# A nanobody against a tail fiber assembly protein

A tyrosine on one of the target's helices, with a phenylalanine and an isoleucine nearby, marked a hydrophobic patch in the site we will be looking at. The target was a tail fiber assembly protein from Enterobacteriaceae, and the binder was a nanobody of 114 residues. Every structure and outcome here was predicted by a model, and none was measured.

Target sequence: MAKYYSKETGGFYDDRLKEDYDKNGSWPSDTVHIPDDLYDELLSGYGNGKIIIANGDGYPMLSDPQPMSLEDRVSIAENTKSSLMNDVSIKISTLQDAVDMDIATDEEIEMLTKLKRYRVLLNRVDTSVDADISWPEMPV

Starting nanobody: QVQLVESGGGLVQAEGSLRLSCLVSGDIYGFYSMGWYRQAPGKQREFVARIYFFGSTNYADSVRGRFTISKDNSKKTLYLQMGSLQPEDTAVYYCRLDEERIYWGQGTQVTVSS

Predicted structure:
């Protein structure tokens, strides 16, 4: 058995699994062989807070973590807000239907109020700032 | 032995969202990747998303930008956040872990209605 690394995917692979990857055409074309001693060194460094990056020859190496760029942080925050807004809006719609049809339980009415408050707070979150975002807590 | 248990599937309207979870149990010293695959009726199982042990991710083109894979090592849980769901996303979704061998979960049904 041998270990491989792909700069293209950023992933490590075991040749014991190669046949399965080949069936789907998903074994990368840029793999390099990784000796077990190197892999163990990478595991140890990763466990101590280092990250893995590719060098110019396509081999993995340990590096210090870098802060995420503002652009990347904004993008992740925007996607998170959009996903949470969509999720809560679906839940509200269902509970609102029960209220509109006069079949909502007391528990459903209470949850609807909590979810509407949550959605208002979530909508106010500013994802464009360079600061830790305080996300409102989803009601249970 | 390693066991994978999926949850979070269900029925959802088009443009809706779901979050799938996969709880990993058993002794794991390390793995190369974890991922999600799906199988629609009458079709072969297909790759959806993969997260590697060291953190990089890959997505099938059909889900890129709509789905996000993540893991929580402390909870031994793999997630798939699925947004902007369409009827063609309807399938049984399977969790997969690549270690010394491939482990599969039993699957969770996702149904997207129009």
């Amino acid at each position: 058995m041998a270990k491989y690394y792909s700069k293209e995917t950023g992933g490590f692979y075991d040749d014991r699994l190669k046949e399965d990857y080949d069936k789907n055409g998903s074994w990368p074309s840029d793999t390099v062989h990784i000796p077990d001693d190197l892999y163990d060194e990478l595991l140890s460094g990763y466990g101590n807070g280092k990250i893995i990056i590719a060098n110019g020859d396509g081999y993995p190496m340990l590096s210090d973590p870098q802060p995420m760029s503002l652009e990347d942080r904004v993008s992740i925050a925007e996607n998170t807000k959009s996903s949470l807004m969509n999720d809560v809006s679906i839940k509200i719609s269902t509970l609102q239907d029960a209220v509109d049809m006069d079949i909502a339980t007391d528990e459903e009415i209470e949850m609807l109020t909590k979810l509407k408050r949550y959605r208002v707070l979530l909508n106010r979150v500013d994802t464009s700032v360079d600061a830790d975002i305080s996300w409102p807590e989803m009601p249970v | 032995q390693v066991q994978l248990v999926e949850s979070g599937g269900g029925l959802v309207q088009a443009e809706g969202s779901l979050r799938l979870s996969c709880l990993v149990s058993g002794d794991i010293y390390g793995f190369y990747s974890m991922g999600w695959y799906r199988q629609a009726p009458g079709k072969q199982r297909e790759f959806v998303a993969r997260i590697y042990f060291f953190g990089s991710t890959n997505y099938a083109d059909s889900v890129r930008g709509r789905f996000t894979i993540s893991k929580d090592n402390s909870k031994k849980t793999l997630y798939l956040q699925m947004g902007s769901l369409q009827p063609e996303d309807t399938a049984v979704y399977y969790c997969r872990l690549d270690e010394e061998r491939i482990y599969w979960g039993q699957g969770t049904q996702v149904t997207v209605s129009s």

Numbering runs sequentially along each chain, without an antibody scheme. Each round made substitutions in the working design, the best nanobody so far.

At the start, the binder's CDR2 loop lay against that tyrosine, target Tyr46, and the strand around target Tyr13. CDR3 met the helix carrying target Leu17, Asp20 and Tyr21.

## Around the three loops

In round one, Tyr32 to Phe gave a much weaker predicted binder. Neither ring held a steady contact with the target, so the contacts did not explain the loss. The hydroxyl may have helped to shape CDR1.

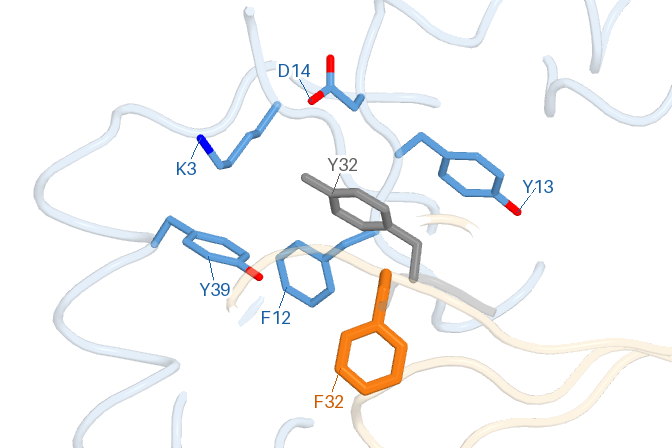
Tyr32 to Phe, with the old side chain gray, the new one orange, and target residues including Phe12, Tyr13 and Tyr39 blue. Each close-up shows one of several predicted models, with close polar atoms joined by dashes; the description keeps to bonds found in a majority of the models.

Round two combined Ser33 to Tyr, Phe53 to Tyr and Asn58 to Arg, and greatly reduced predicted binding. Ser33 had grazed target Tyr21, and Phe53 had rested on target Tyr46. The variant could not be placed reliably, so crowding at position 33 was only one possible cause.

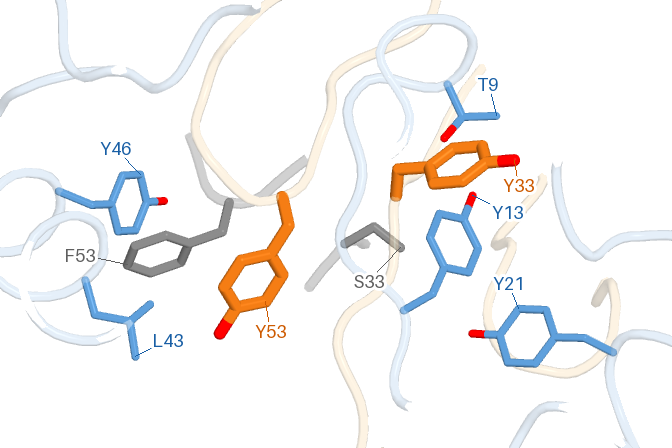
Ser33 to Tyr and Phe53 to Tyr, with target Tyr13, Tyr21 and Tyr46.

According to the prediction in round three, Glu100 to Asp made the binder worse at holding the target. Glutamate had leaned on target Arg16, whereas aspartate, with the same charge but one methylene shorter, only brushed target Arg16 and Leu17. The salt bridge from binder Arg96 to target Asp20 also disappeared.

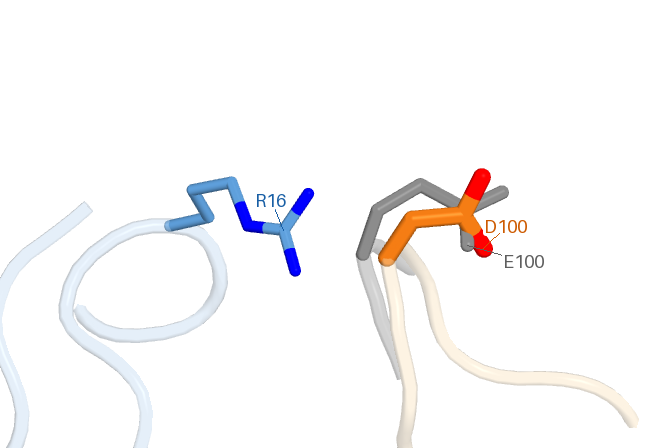
Glu100 to Asp beside target Arg16, with the old binder laid onto the new pose.

Round four tested Tyr32 to Phe, Arg50 to Pro and Asn58 to Val, and the modelled binding was far looser. Only Arg50 had touched the target, lightly, at Tyr21 and Ser26. Yet the binder shifted, and its Tyr52 lost a hydrogen bond to target Tyr13. Proline may have distorted the backbone, although Phe32 had already been costly alone.

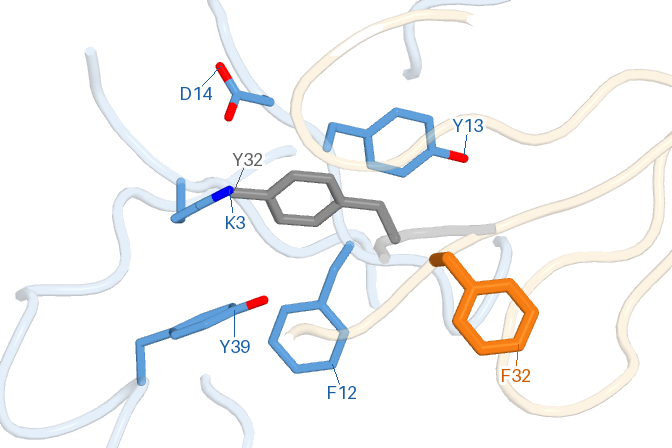
Tyr32 to Phe, with target Phe12, Tyr13 and Asp14.

In round five, Phe54 to Ala, Arg96 to Lys and Arg101 to Gly were predicted to leave a far poorer binder, with no dependable pose. Phe54 had covered target Phe12, Tyr46 and Ile52, Arg96 had paired with target Asp20, and Arg101 had skimmed target Leu17. Lost hydrophobic surface, altered salt-bridge geometry or a floppier loop could each have contributed.

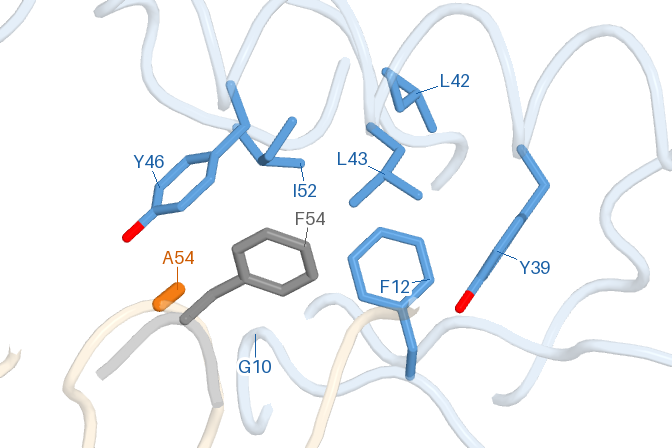
Phe54 to Ala, with target Phe12, Tyr46 and Ile52.

## CDR2, the strand and the hydrophobic patch

With Phe53 to Leu, Ser56 to Asn and Asn58 to Ser in round six, the computed interaction was strongly disfavoured, and no convincing pose emerged. The ring against target Tyr46 and the hydroxyl bonded to the backbone of target Thr9 went together, so I cannot separate their effects.

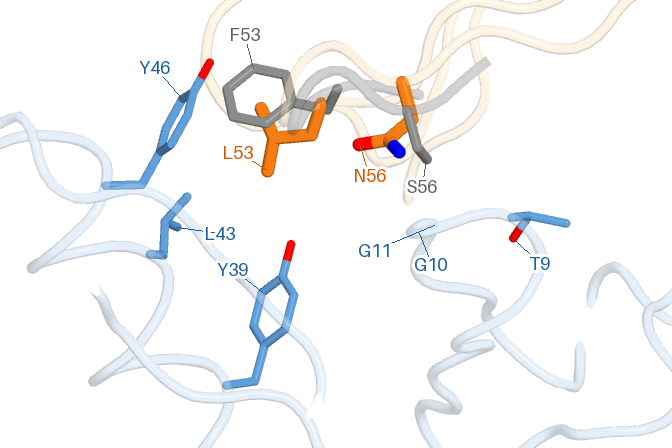
Ser56 to Asn and Phe53 to Leu, with target Thr9 and Tyr46.

In round seven, Phe54 to Leu gave a stronger predicted binder, which replaced the starting sequence as the working design. Leucine kept the packing against target Tyr46 and Ile52 and gave up that against target Phe12. A smaller, branched hydrophobe perhaps fitted this patch more comfortably than a rigid ring.

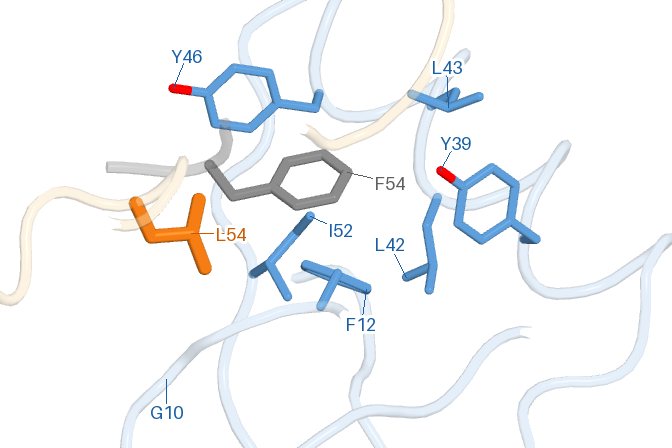
Phe54 to Leu, with target Phe12, Tyr46 and Ile52.

What Ser33 to Val, Tyr52 to Pro and Ser56 to Glu did in round eight was to cut predicted binding sharply. In the working design these side chains had hydrogen-bonded to target Tyr21, Tyr13 and the Thr9 backbone, respectively, and Tyr52 had also lain along the strand. With those hydroxyls and that ring gone, the variant found no trustworthy placement.

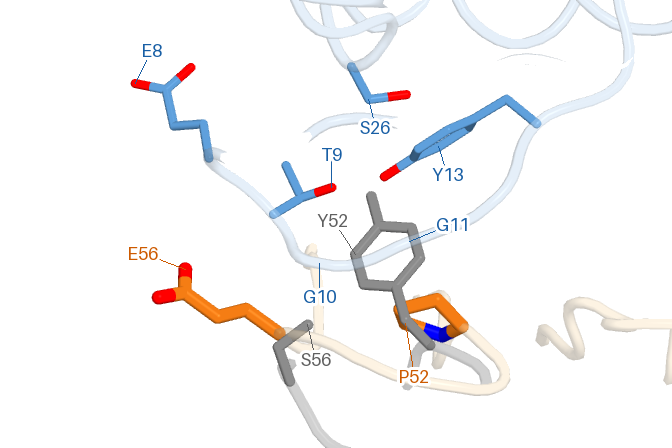
Tyr52 to Pro and Ser56 to Glu, with target Thr9, Gly11 and Tyr13.

By the prediction in round nine, Phe53 to Trp weakened the binder's hold. The larger ring kept target Tyr46 and reached target Phe12, but its neighbours rearranged. Binder Leu54 left target Tyr46 for packing and a backbone hydrogen bond at target Gly10, while binder Phe31 gained contact with that tyrosine. Binder Tyr52 lost its hydrogen bond to target Tyr13. The gains apparently did not repay the losses.

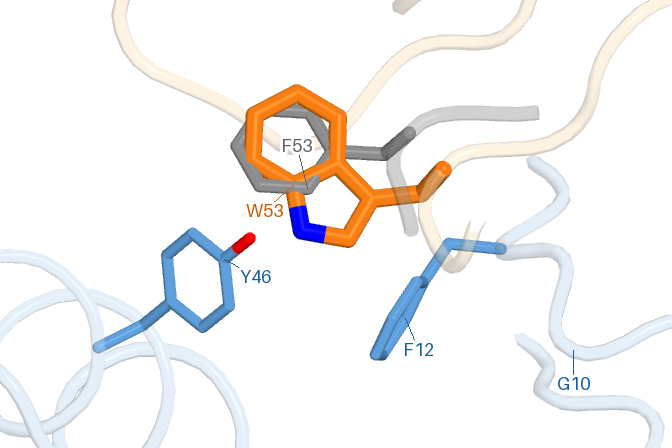
Phe53 to Trp, with target Gly10, Phe12 and Tyr46.

## The edges of CDR2 and CDR3

Round ten tested Asn58 to Glu, Glu99 to Leu and Glu100 to Asp, and the predicted binding was tighter, so all three joined Leu54 in the working design. Their own contacts were faint: Glu58 newly brushed target Thr9, Leu99 added a touch of target Tyr39, and position 100 stayed loosely near target Asp14, Arg16 and Leu17. Elsewhere, binder Tyr29 gained a hydrogen bond to target Asp40 and packing against target Leu43.

Removing the charge at position 99 may have eased repulsion from target Asp14, but that substitution was not isolated. Notice that Asp100, unfavourable alone in an earlier design, was carried along.

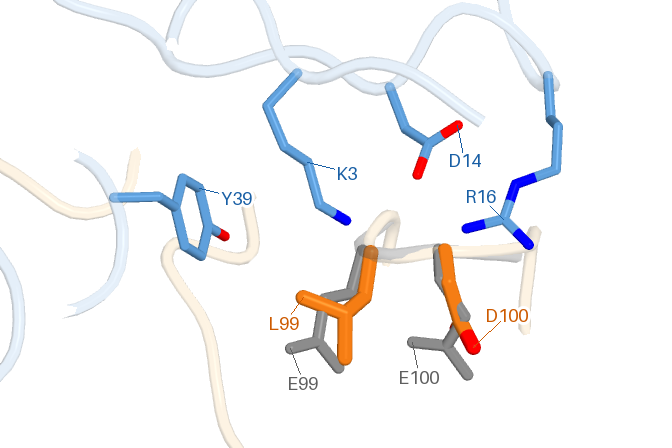
Glu100 to Asp and Glu99 to Leu, with target Asp14, Arg16 and Tyr39.

In round eleven, Phe53 to Tyr was predicted to leave binding about unchanged, and Phe53 stayed. Tyrosine kept the contact with target Tyr46 and added target Leu43, suggesting room for a hydroxyl but little reward.

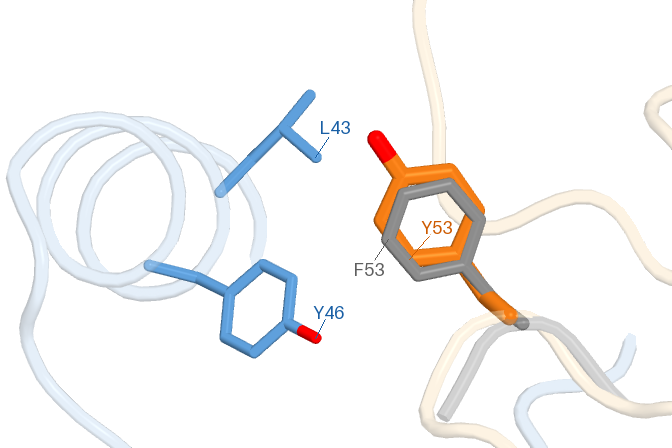
Phe53 to Tyr, with target Leu43 and Tyr46.

Under Asp100 to Trp, in round twelve, the modelled interaction was heavily disfavoured. Aspartate had only grazed target Asp14, Arg16 and Leu17, yet the variant had no reliable pose. A bulky indole may have been ill suited to this charged edge.

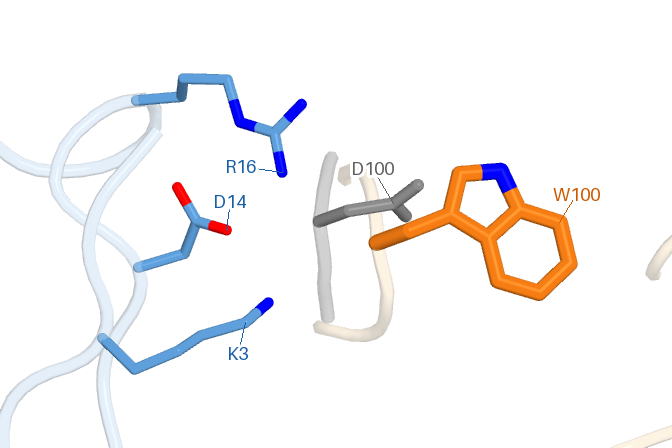
Asp100 to Trp laid onto the earlier design's pose, with target Lys3, Asp14 and Arg16.

In round thirteen, Leu99 to His produced a much weaker predicted binder. Light contacts with target Asp14 and Tyr39 gave way to one with target Arg16, and the nanobody moved. Binder Tyr29 swapped its hydrogen bond from target Asp40 to the backbone of target Leu43. Binder Phe31 lost its packing on target Phe12 and its backbone hydrogen bond to target Tyr39, while binder Tyr32 settled onto target Phe12 and Tyr13. A peripheral CDR3 residue thus seemed to influence how CDR1 sat.

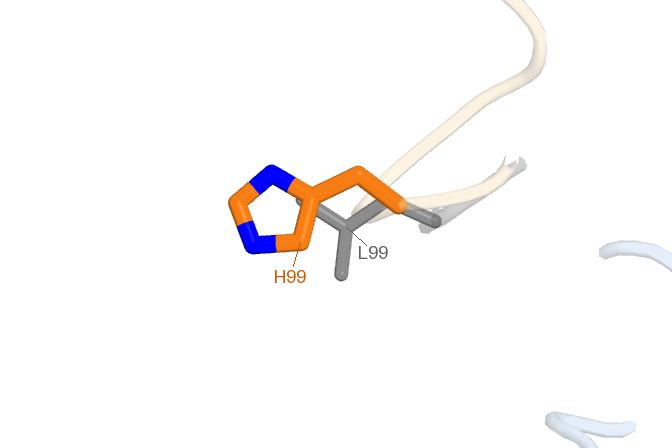
Leu99 to His, with the old binder laid onto the new pose and no target residue near enough to draw.

## The polar contacts

Round fourteen brought Tyr29 to Phe, Tyr52 to Phe and Arg96 to Asn, which made the modelled binder far worse at holding the target. In a shifted pose, Phe52 still lay on target Gly11 and Tyr13 but had no hydroxyl to offer. Phe29 lost steady contact, and neutral Asn96 could not replace the salt bridge to target Asp20.

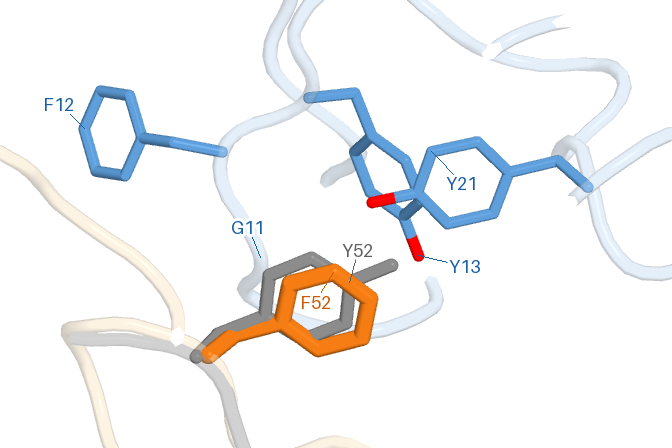
Tyr52 to Phe near target Gly11 and Tyr13, with the old binder laid onto the new pose.

Round fifteen evaluated Tyr29 to Ile, Leu54 to Phe and Arg96 to Glu, and predicted binding was far looser, with no credible pose. Glu96 would have put like charge opposite target Asp20. That was a plausible cause, but the variant also lacked the hydroxyl for target Asp40 and restored the less favoured ring at position 54.

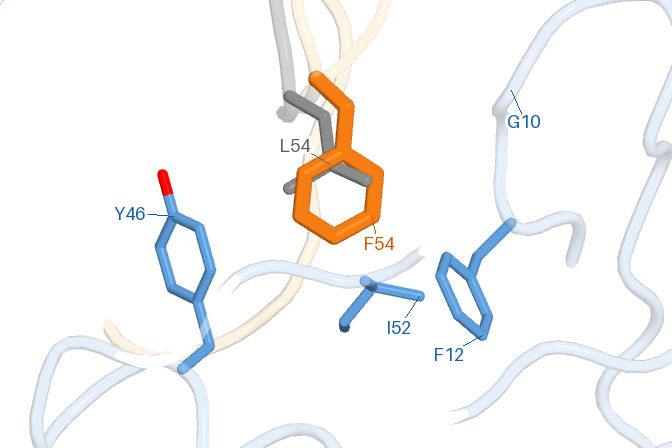
Leu54 to Phe, with target Phe12, Tyr46 and Ile52.

In round sixteen, Asp98 to Tyr was predicted to leave a far poorer binder. Aspartate had nestled against target Leu17 and Tyr21 and hydrogen-bonded to the latter. Tyrosine kept only the packing on target Tyr21, which suggested that a compact acceptor suited this spot.

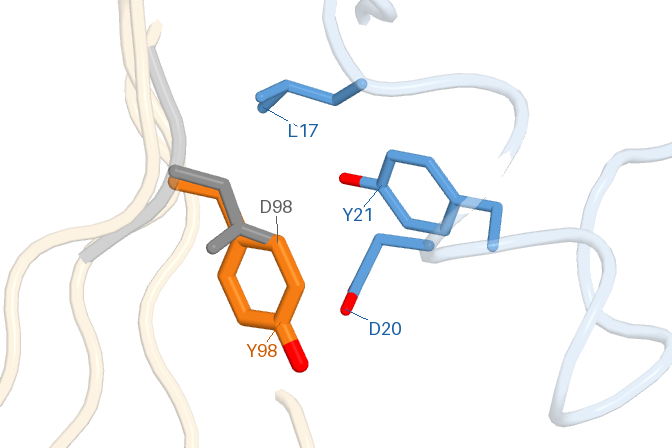
Asp98 to Tyr, with target Leu17, Asp20 and Tyr21.

With Tyr29 to Phe alone, in round seventeen, the computed interaction was essentially unaffected, and Tyr29 was retained. The contacts with target Asp40 and Leu43 vanished at no evident cost, so round fourteen's loss more likely came from position 52, position 96 or both.

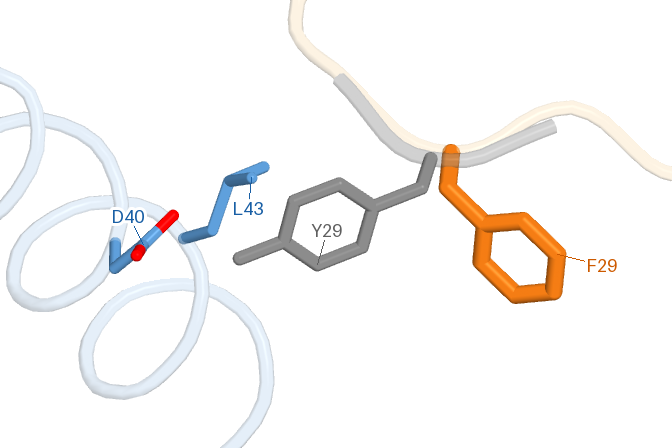
Tyr29 to Phe, with target Asp40 and Leu43.

In round eighteen, Tyr29 to Asn gave a predicted binder about as effective as the working design, which stayed as it was. Asparagine made no hydrogen bond to target Asp40 and scarcely reached target Leu43, so the ring also appeared dispensable.

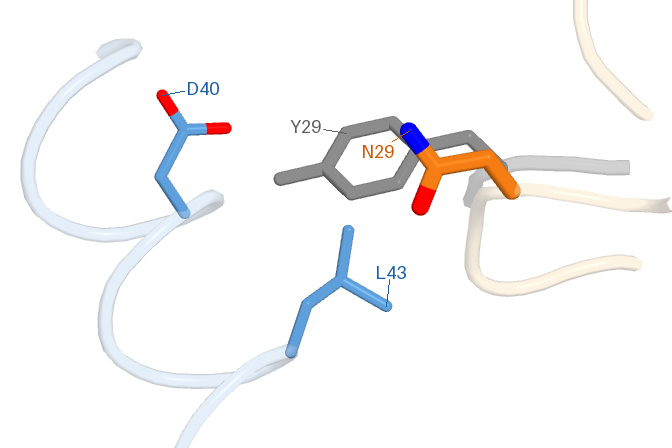
Tyr29 to Asn, with target Asp40 and Leu43.

## The whole interface

The best design came from round ten and carried Phe54 to Leu, Asn58 to Glu, Glu99 to Leu and Glu100 to Asp. It was predicted to bind far better than the start, with a confidently modelled interface.

Final nanobody: QVQLVESGGGLVQAEGSLRLSCLVSGDIYGFYSMGWYRQAPGKQREFVARIYFLGSTEYADSVRGRFTISKDNSKKTLYLQMGSLQPEDTAVYYCRLDLDRIYWGQGTQVTVSS

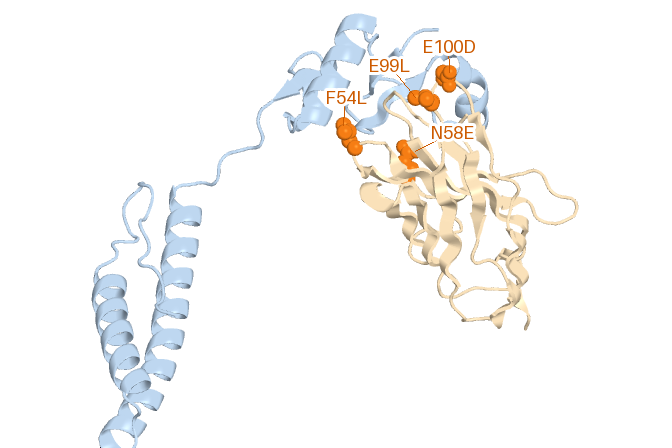
The final complex, with the target pale blue, the binder pale orange and side chains that differ from the start as orange spheres.

So what did this target want? At its hydrophobic patch, the predictions favoured leucine over phenylalanine at binder position 54, and phenylalanine or tyrosine over tryptophan at 53. Binder Phe31 packed broadly there too, and binder Ile102 lay on target Leu17 and Asp20, though neither was varied.

Among polar contacts, they favoured a compact Asp98 facing target Tyr21. Binder Arg96 at target Asp20, Tyr52 at target Tyr13, Ser33 at target Tyr21 and Ser56 at the target's Thr9 backbone also looked worth keeping, although each was changed only in combination.

At the margins, the predictions tolerated substitutions at binder position 29, but went against phenylalanine at 32, histidine at 99 and tryptophan at 100, even though the residues they replaced hardly touched the target.